The target is a ricin B lectin domain-containing protein from Eurotiales.

Target sequence: MSDSDTEYCFTPTHTTIPQEDHDSQSTSLRLSPPLANETFIIRHPQTNLVVTLKNSKLCLHTLEFTDTNCHWRVIEAASGWLGFRNIHSDTYIMHNNSWNNWKFVADVKHHSLWEYFSTRPGPDARHELLVMYNFGFRGMRVGGEEGMELMVAERGERGVAWEFIKVS

Starting minibinder: MESLMELLRRLERYADEDNYEEMERTIDEILAVMFPNGVVVQVSEEEKRKYLEVMAKVWEARKRYEERERQ

Co-folded model of the target and the binder:
Amino acid sequence: MSDSDTEYCFTPTHTTIPQEDHDSQSTSLRLSPPLANETFIIRHPQTNLVVTLKNSKLCLHTLEFTDTNCHWRVIEAASGWLGFRNIHSDTYIMHNNSWNNWKFVADVKHHSLWEYFSTRPGPDARHELLVMYNFGFRGMRVGGEEGMELMVAERGERGVAWEFIKVS
Amino acid sequence: MESLMELLRRLERYADEDNYEEMERTIDEILAVMFPNGVVVQVSEEEKRKYLEVMAKVWEARKRYEERERQ
Repeated sequence: MSDSDTEYCFTPTHTTIPQEDHDSQSTSLRLSPPLANETFIIRHPQTNLVVTLKNSKLCLHTLEFTDTNCHWRVIEAASGWLGFRNIHSDTYIMHNNSWNNWKFVADVKHHSLWEYFSTRPGPDARHELLVMYNFGFRGMRVGGEEGMELMVAERGERGVAWEFIKVS
Repeated sequence: MESLMELLRRLERYADEDNYEEMERTIDEILAVMFPNGVVVQVSEEEKRKYLEVMAKVWEARKRYEERERQ
């Protein structure tokens, strides 16, 4: 047996198993780190709402299985920083660089300072999303009316630890 | 090797010149100095002030670039 090493995938009990013939429903719903060049649904662990674009606006919404607006490809820049590019729009998640209403948006097609992320493991195979902000990183939290907006966490505040669900 | 202040002055020049390619390259050099191996280094108050000043200029230069690309 090789035990399932934590940096490795994801099969729960024994040797590395090829993915030719497993129950894809179980496999496709298994949580994963946000690995470069993979595509994910990013889901809130308490509400099961997913990070998506609605009318080009970044928000949380119920999952709609036929909708690629909730599919995010993880890009690793040459610098090693991560970015989250929407499959439908080709735009990257970024903070809006606003002094009084710090929100996440996804309306640019380049991946630079304001779209650079790191991640931090949380409990239960979840990961915080940490956007580059000045001299450090800020988490992503829920805000806005009805809890459907994605906001930059305050200094010292922990953001949500998100569920990353690999999309085949 | 350039210090953080030297890098920030160079980035400021590139932003003033609308040299977008060199802006992007210099940003990555600055981040490599500030976050070696992903760990933030101590940054002096003078360096913090210059960083914020320069990044405001970079933001505006990027907005000018985005506007030109839409035309």

All structures here, and every gain or loss in binding, are computed predictions that no experiment has checked.

## Round 1: Arg62→Lys

Q: The binder's Arg62, in helix 3, forms a salt bridge with target Glu115, hydrogen-bonds to His110, and lies against His110 and Trp114. Can lysine stand in?

A: The variant ranks far lower than its parent, the best design so far, and has no reliable docked structure. Lysine keeps the charge, so arginine's flat, hydrogen-bonding guanidinium group probably matters too.

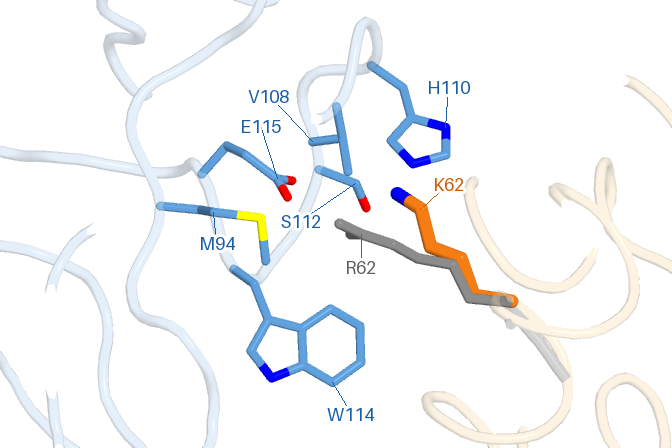
Arg62→Lys overlaid on the parent's pose near target His110, Trp114 and Glu115, with the old side chain gray, the new one orange and target residues blue. Throughout, dashed lines are the polar contacts of just the one model drawn; the text follows the consensus of the predictions, so the two can differ.

## Round 2: Ile27→Val and Asp28→Asn

Q: In the binder's helix 2, Ile27 touches target Leu113 and Asp28 hydrogen-bonds to target Tyr116. What happens with valine and asparagine in their places?

A: Together they rank far lower. Both contacts survive, leaving the drop unexplained. A smaller side chain or a lost charge could be responsible, but the pair cannot be separated.

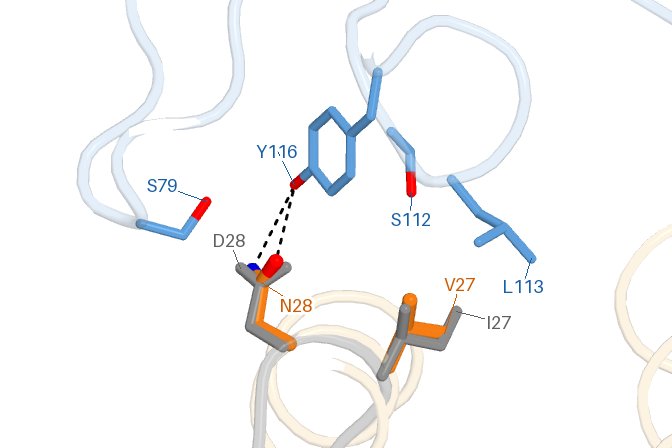
Ile27→Val and Asp28→Asn beside target Leu113 and Tyr116.

## Round 3: Arg62→Tyr

Q: How does tyrosine fare in place of the binder's Arg62, among target His110, Trp114 and Glu115?

A: It ranks far lower, and its placement on the target is uncertain. A ring might lie against Trp114, but it brings no positive charge for Glu115.

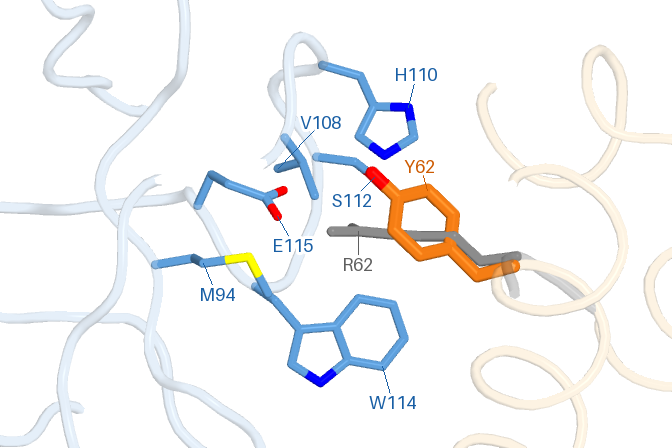
Arg62→Tyr overlaid on the parent's pose near target His110, Trp114 and Glu115.

## Round 4: Phe35→Tyr

Q: The binder's Phe35, in the loop after helix 2, rests against target Trp81, Met132, Phe135 and Phe137. What does tyrosine's added hydroxyl do?

A: This design ranks higher and becomes the parent. Tyr35 gives up Phe135, keeps the other partners, and hydrogen-bonds to the target backbone at Asn134 and Gly136. The gain plausibly comes from adding a polar anchor while retaining the ring.

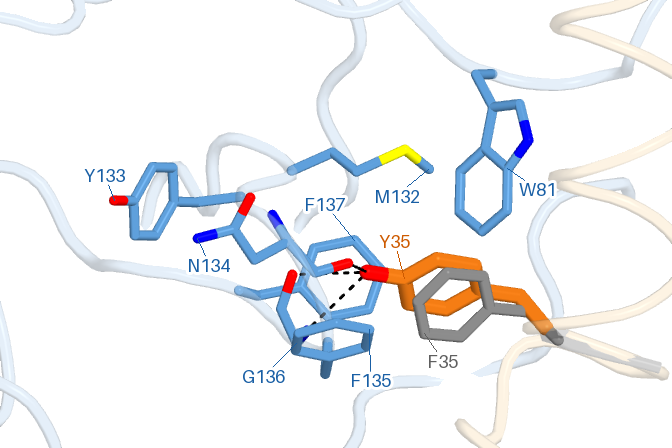
Phe35→Tyr near target Trp81, Met132, Asn134, Gly136 and Phe137, with the old binder overlaid on the new pose.

## Round 5: Tyr51→Thr

Q: The binder's Tyr51, in helix 3, leans on target Phe135. Is threonine, with a hydroxyl but no ring, enough?

A: The design ranks far lower. Thr51 still reaches Phe135, but the binder shifts. Its Ile27 and Ile30 gain contact with target Leu113 and Phe135 respectively, and its Leu31 trades Leu113 for Trp81. Its Tyr35 loses Met132 and the bond to Asn134. The full tyrosine may help seat the binder.

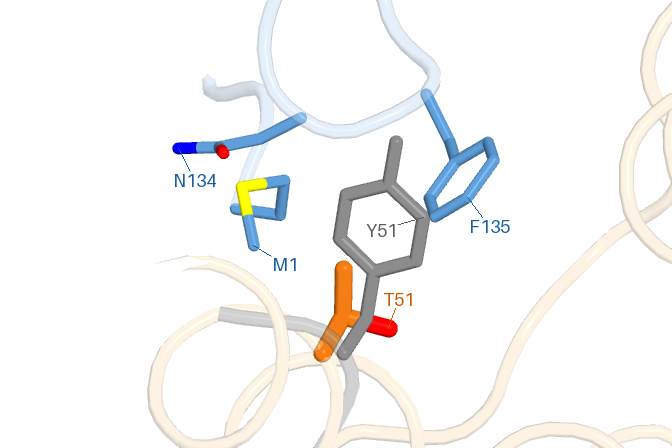
Tyr51→Thr near target Asn134 and Phe135, with the old binder overlaid on the new pose.

## Round 6: Leu31→Asn

Q: The binder's Leu31, in helix 2, nestles among target Leu113, Tyr116 and Met132. How does similarly sized, polar asparagine compare?

A: It ranks lower. The binder docks differently, with Asn31 hydrogen-bonding to target Tyr133. An amide likely suits the original greasy patch poorly.

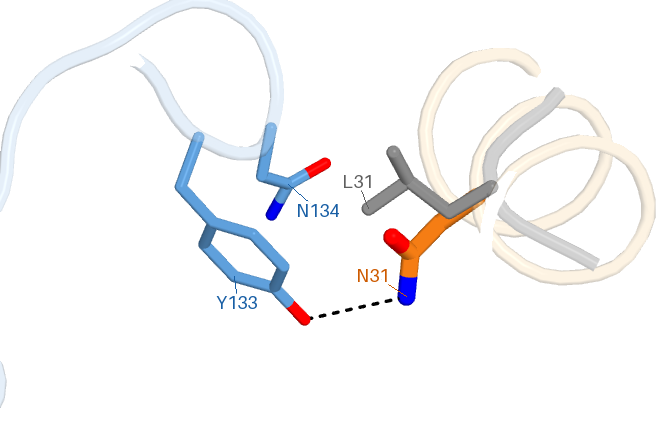
Leu31→Asn near target Tyr133 and Asn134, with the old binder overlaid on the new pose.

## Round 7: Arg62→Asn

Q: The binder's Arg62 bonds to target His110 and Glu115 and rests on Trp114. Can asparagine's amide do that work?

A: The result ranks far lower, with no dependable binding arrangement. Asparagine is short and neutral, so it probably cannot bridge these partners.

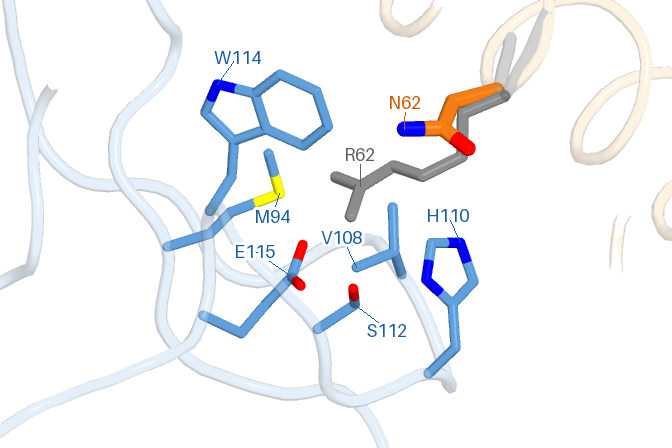
Arg62→Asn overlaid on the parent's pose near target His110, Trp114 and Glu115.

## Round 8: Tyr51→Phe

Q: The binder's Tyr51 meets target Phe135. What if it becomes phenylalanine, keeping the ring and shedding the hydroxyl?

A: This ranks far lower. Phe51 touches target Asn134 and Phe135, while the binder's Glu24 loses a hydrogen bond to target Ser112. Since threonine also falls short, ring and hydroxyl both seem needed, though the contacts reveal no partner for that hydroxyl.

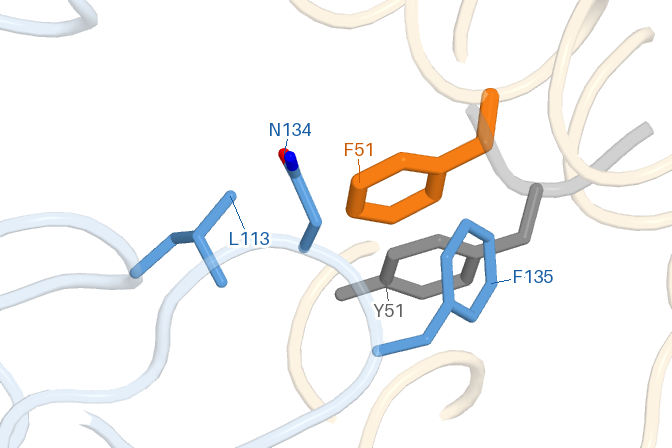
Tyr51→Phe near target Leu113, Asn134 and Phe135.

## Round 9: Arg62→Lys

Q: The parent now carries Tyr35, and its Arg62 still engages target His110, Trp114 and Glu115. How does lysine do in this setting?

A: Again it ranks far lower, and the complex cannot be modelled with confidence. Charge alone appears insufficient on either parent.

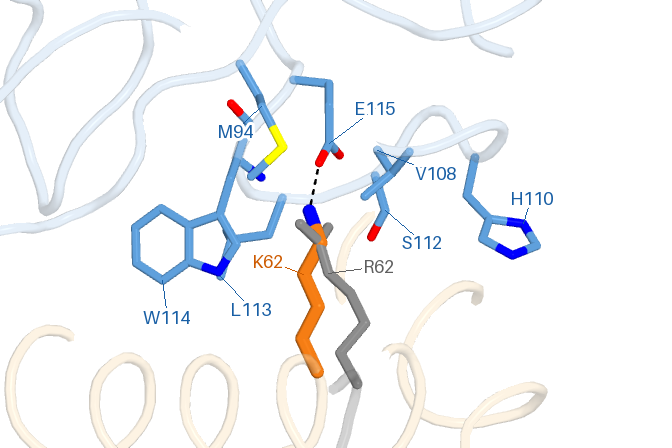
Arg62→Lys near target His110, Trp114 and Glu115.

## Round 10: Tyr51→Asn

Q: What comes of putting asparagine where the binder's Tyr51 touches target Phe135?

A: The variant ranks far lower and finds no trustworthy position on the target. A small amide presumably replaces neither the ring's surface nor the hydroxyl's reach.

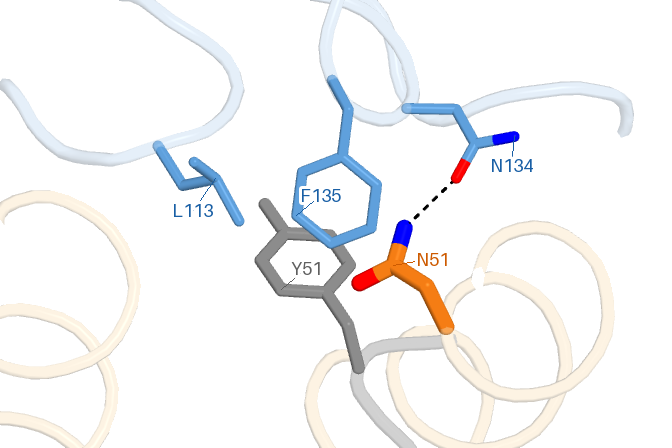
Tyr51→Asn near target Leu113, Asn134 and Phe135.

## Round 11: Tyr35→Leu

Q: The binder's Tyr35 contacts target Trp81, Met132 and Phe137 and bonds to the backbone of Asn134 and Gly136. Will leucine serve?

A: Leucine ranks far lower. It retains only Trp81, which suggests that this site needs a ring's reach as well as a hydrophobic surface.

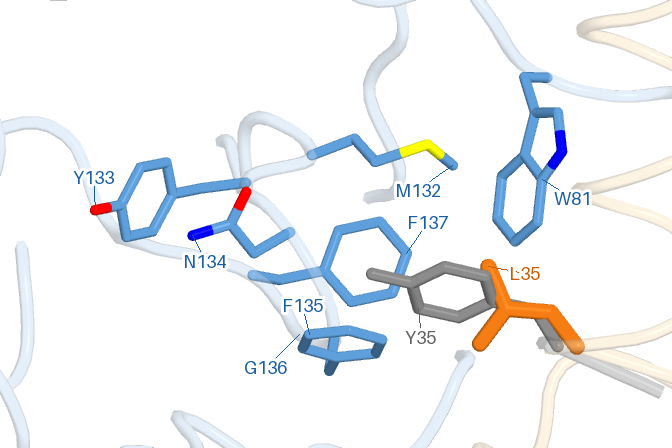
Tyr35→Leu near target Trp81, Met132, Asn134, Gly136 and Phe137.

## Round 12: Val39→Leu and Leu52→Val

Q: The binder's loop residue Val39 has no lasting target contact, and its Leu52, in helix 3, grazes target Asn134 and Phe135. What follows from exchanging their side chains?

A: The pair ranks far lower. Leu39 still has no regular partner, and Val52 brushes only Asn134. Elsewhere, the binder's Tyr35 loses its bond to target Gly136, its Val40 leaves Phe135, and its Glu66 leaves His110. Either change might disturb how loop and helix fit together.

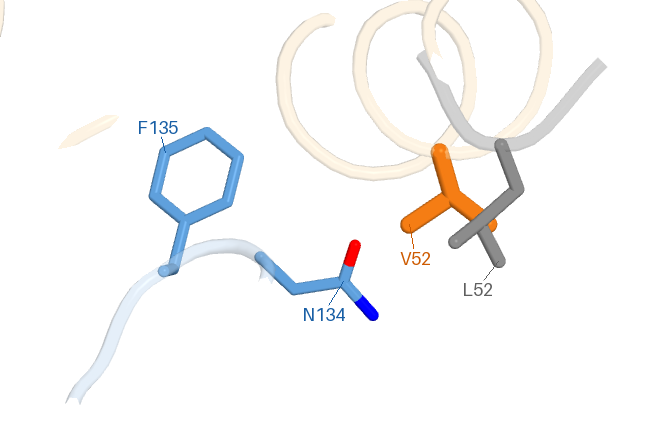
Leu52→Val beside target Asn134 and Phe135.

## Round 13: Ile27→Glu

Q: In this parent, the binder's Ile27 only skims target Ser112 and Leu113. Is there room for glutamate?

A: The design ranks far lower, and its docking is uncertain. Such light contact explains little, though a charge beside Leu113 may be costly.

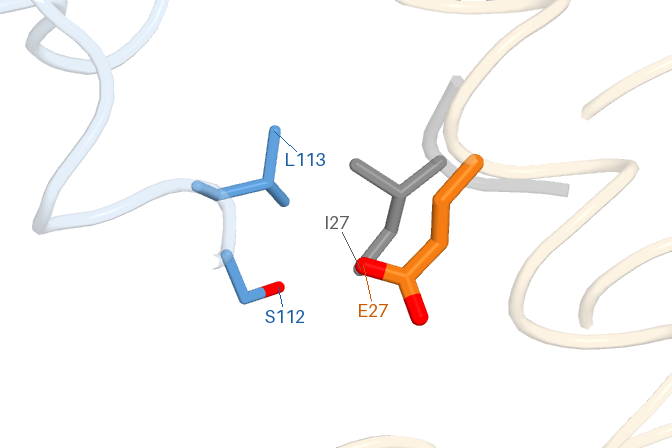
Ile27→Glu beside target Ser112 and Leu113.

## Round 14: Leu31→Phe

Q: The binder's Leu31 sits against target Leu113, Tyr116 and Met132. How does the larger hydrophobic phenylalanine compare?

A: It ranks far lower, without a convincing bound structure. The rigid ring may be too bulky for a space that leucine fits.

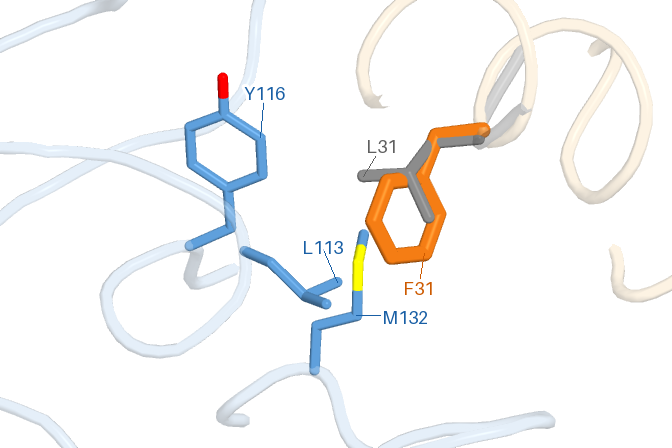
Leu31→Phe overlaid on the parent's pose near target Leu113, Tyr116 and Met132.

## Round 15: Leu31→Gln

Q: And if flexible glutamine replaces the binder's Leu31 between target Leu113, Tyr116 and Met132?

A: Glutamine also ranks far lower and yields no reliable complex. Taken with asparagine and phenylalanine, this suggests that both leucine's shape and its nonpolar character count.

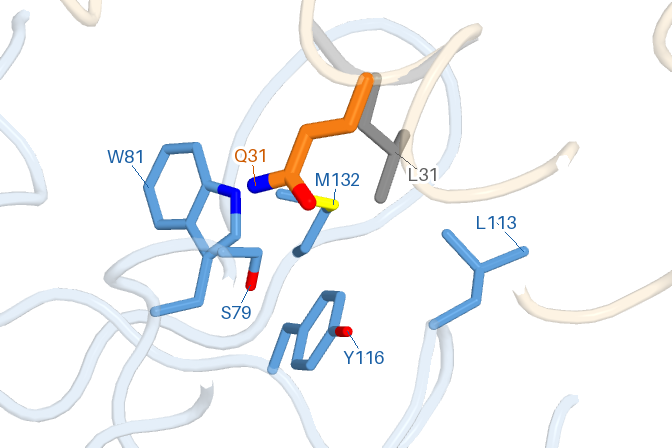
Leu31→Gln overlaid on the parent's pose near target Trp81, Leu113, Tyr116 and Met132.

## Round 16: Val43→Ile

Q: The binder's Val43, in the loop before helix 3, touches target Phe135. What difference does isoleucine's extra carbon make?

A: The variant ranks higher and takes over as parent, with Tyr35 retained. Ile43 meets the same Phe135, so no new partner explains the gain. It may simply cover the ring more snugly.

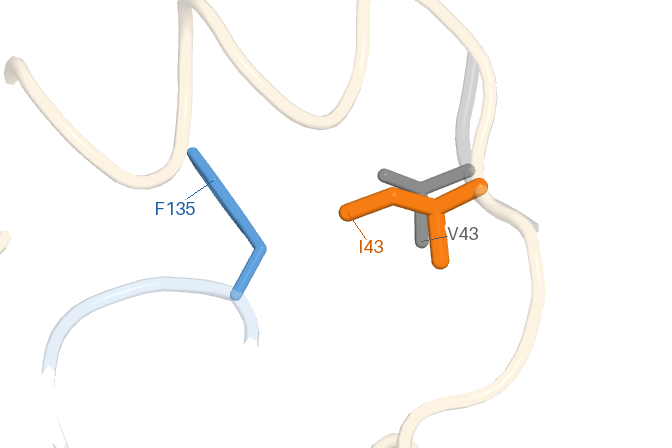
Val43→Ile beside target Phe135.

## Round 17: Trp59→Tyr and Glu66→Asp

Q: In the binder's helix 3, Trp59 contacts target Met94, Asn97 and Trp114, while Glu66 contacts target Val108 and His110. How do the smaller tyrosine and aspartate fare?

A: The combination ranks lower. Tyr59 keeps Trp114 but exchanges Met94 and Asn97 for Asn96 and Trp99. Asp66 hydrogen-bonds to His110 and lets go of Val108, and the binder's Tyr65 loses His110. Reduced packing may outweigh the new bond, though neither change can be singled out.

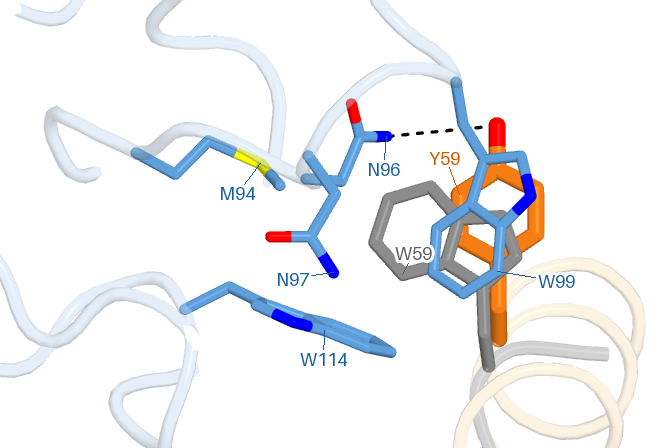
Trp59→Tyr near target Met94, Asn96, Asn97, Trp99 and Trp114.

## Round 18: Met34→Lys

Q: The binder's Met34, at the end of helix 2, lies against target Phe135. Can lysine, also long and flexible, replace it?

A: Lysine ranks far lower, and the binder has no well-defined placement. Its charged tip probably fits badly among the hydrophobic side chains around Phe135.

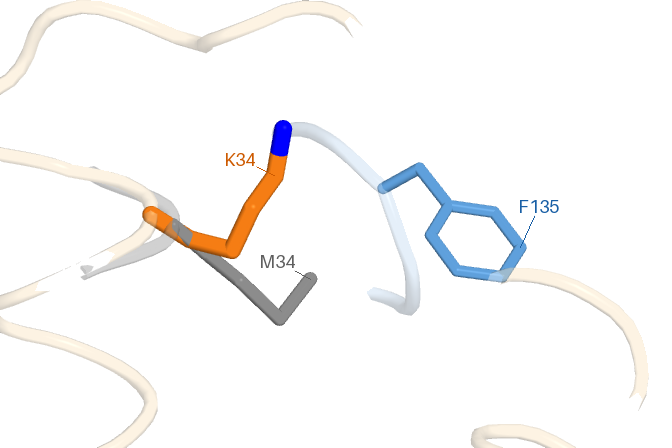
Met34→Lys overlaid on the parent's pose beside target Phe135.

## Round 19: Gly38→Gln and Val40→Ala

Q: In the binder's loop, Gly38 lightly brushes target Trp81 and Phe137, and Val40 rests on target Phe135. What happens when the first grows to glutamine and the second shrinks to alanine?

A: The pair ranks higher and is kept. Gln38 lies against target Trp81 and hydrogen-bonds to Ser118 and the Gly80 backbone. Ala40 just grazes Phe135, Gly136 and Phe137, and the binder's Tyr35 loses its bond to Gly136. Glutamine's new contacts are a plausible cause, but neither change is tested alone.

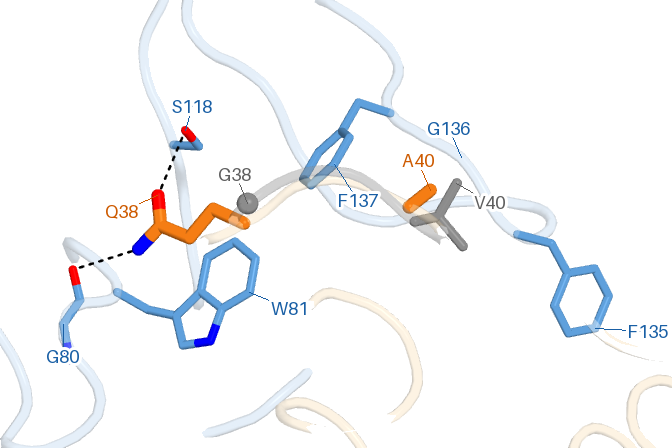
Gly38→Gln and Val40→Ala near target Gly80, Trp81, Ser118 and Phe135.

## The best design

The round 19 design is the best overall, combining Phe35→Tyr, Gly38→Gln, Val40→Ala and Val43→Ile. It ranks far higher than the start, and its interface is predicted with confidence.

Final sequence: MESLMELLRRLERYADEDNYEEMERTIDEILAVMYPNQVAVQISEEEKRKYLEVMAKVWEARKRYEERERQ

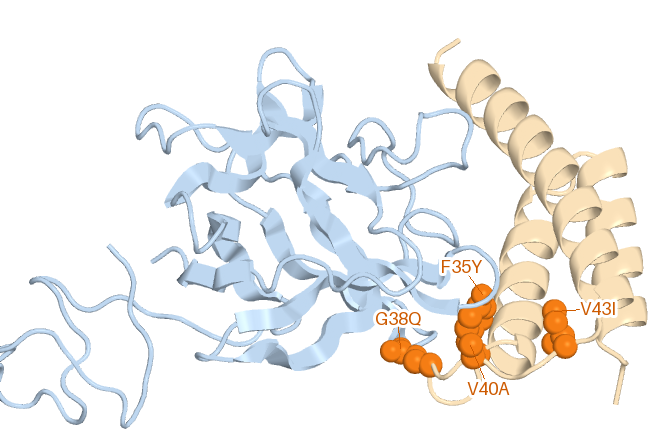
The whole final complex, with the target pale blue, the binder pale orange and side chains that differ from the start as orange spheres.

## What this target wants

The predictions favor a binder that surrounds target Phe135 with hydrophobic side chains, here Met34, Ile43, Tyr51 and Leu52, along with the stem of Lys48. Binder position 51 does best as tyrosine. Binder Leu31 suits the patch formed by target Leu113, Tyr116 and Met132, with binder Met55 also covering Leu113.

Near target Trp81, they favor side chains that can both pack and hydrogen-bond. The binder's Tyr35 rests on Trp81, Met132 and Phe137, although its backbone bonds do not persist in the final model. The binder's Gln38, tested only alongside Ala40, reaches target Gly80 and Ser118.

At target Trp114 and Glu115, they favor arginine at binder position 62, with the binder's Val58 and Trp59 also against Trp114 and its Tyr65 and Glu66 against His110. The binder's Glu24 and Asp28 add hydrogen bonds to target Ser112 and Tyr116.

The modelled results argue against glutamate at binder position 27, lysine at 34, amides or a bulky ring at 31, and leucine at 35. They also warn against assuming that a similar residue will do, since Arg62→Lys and Tyr51→Phe both rank far lower.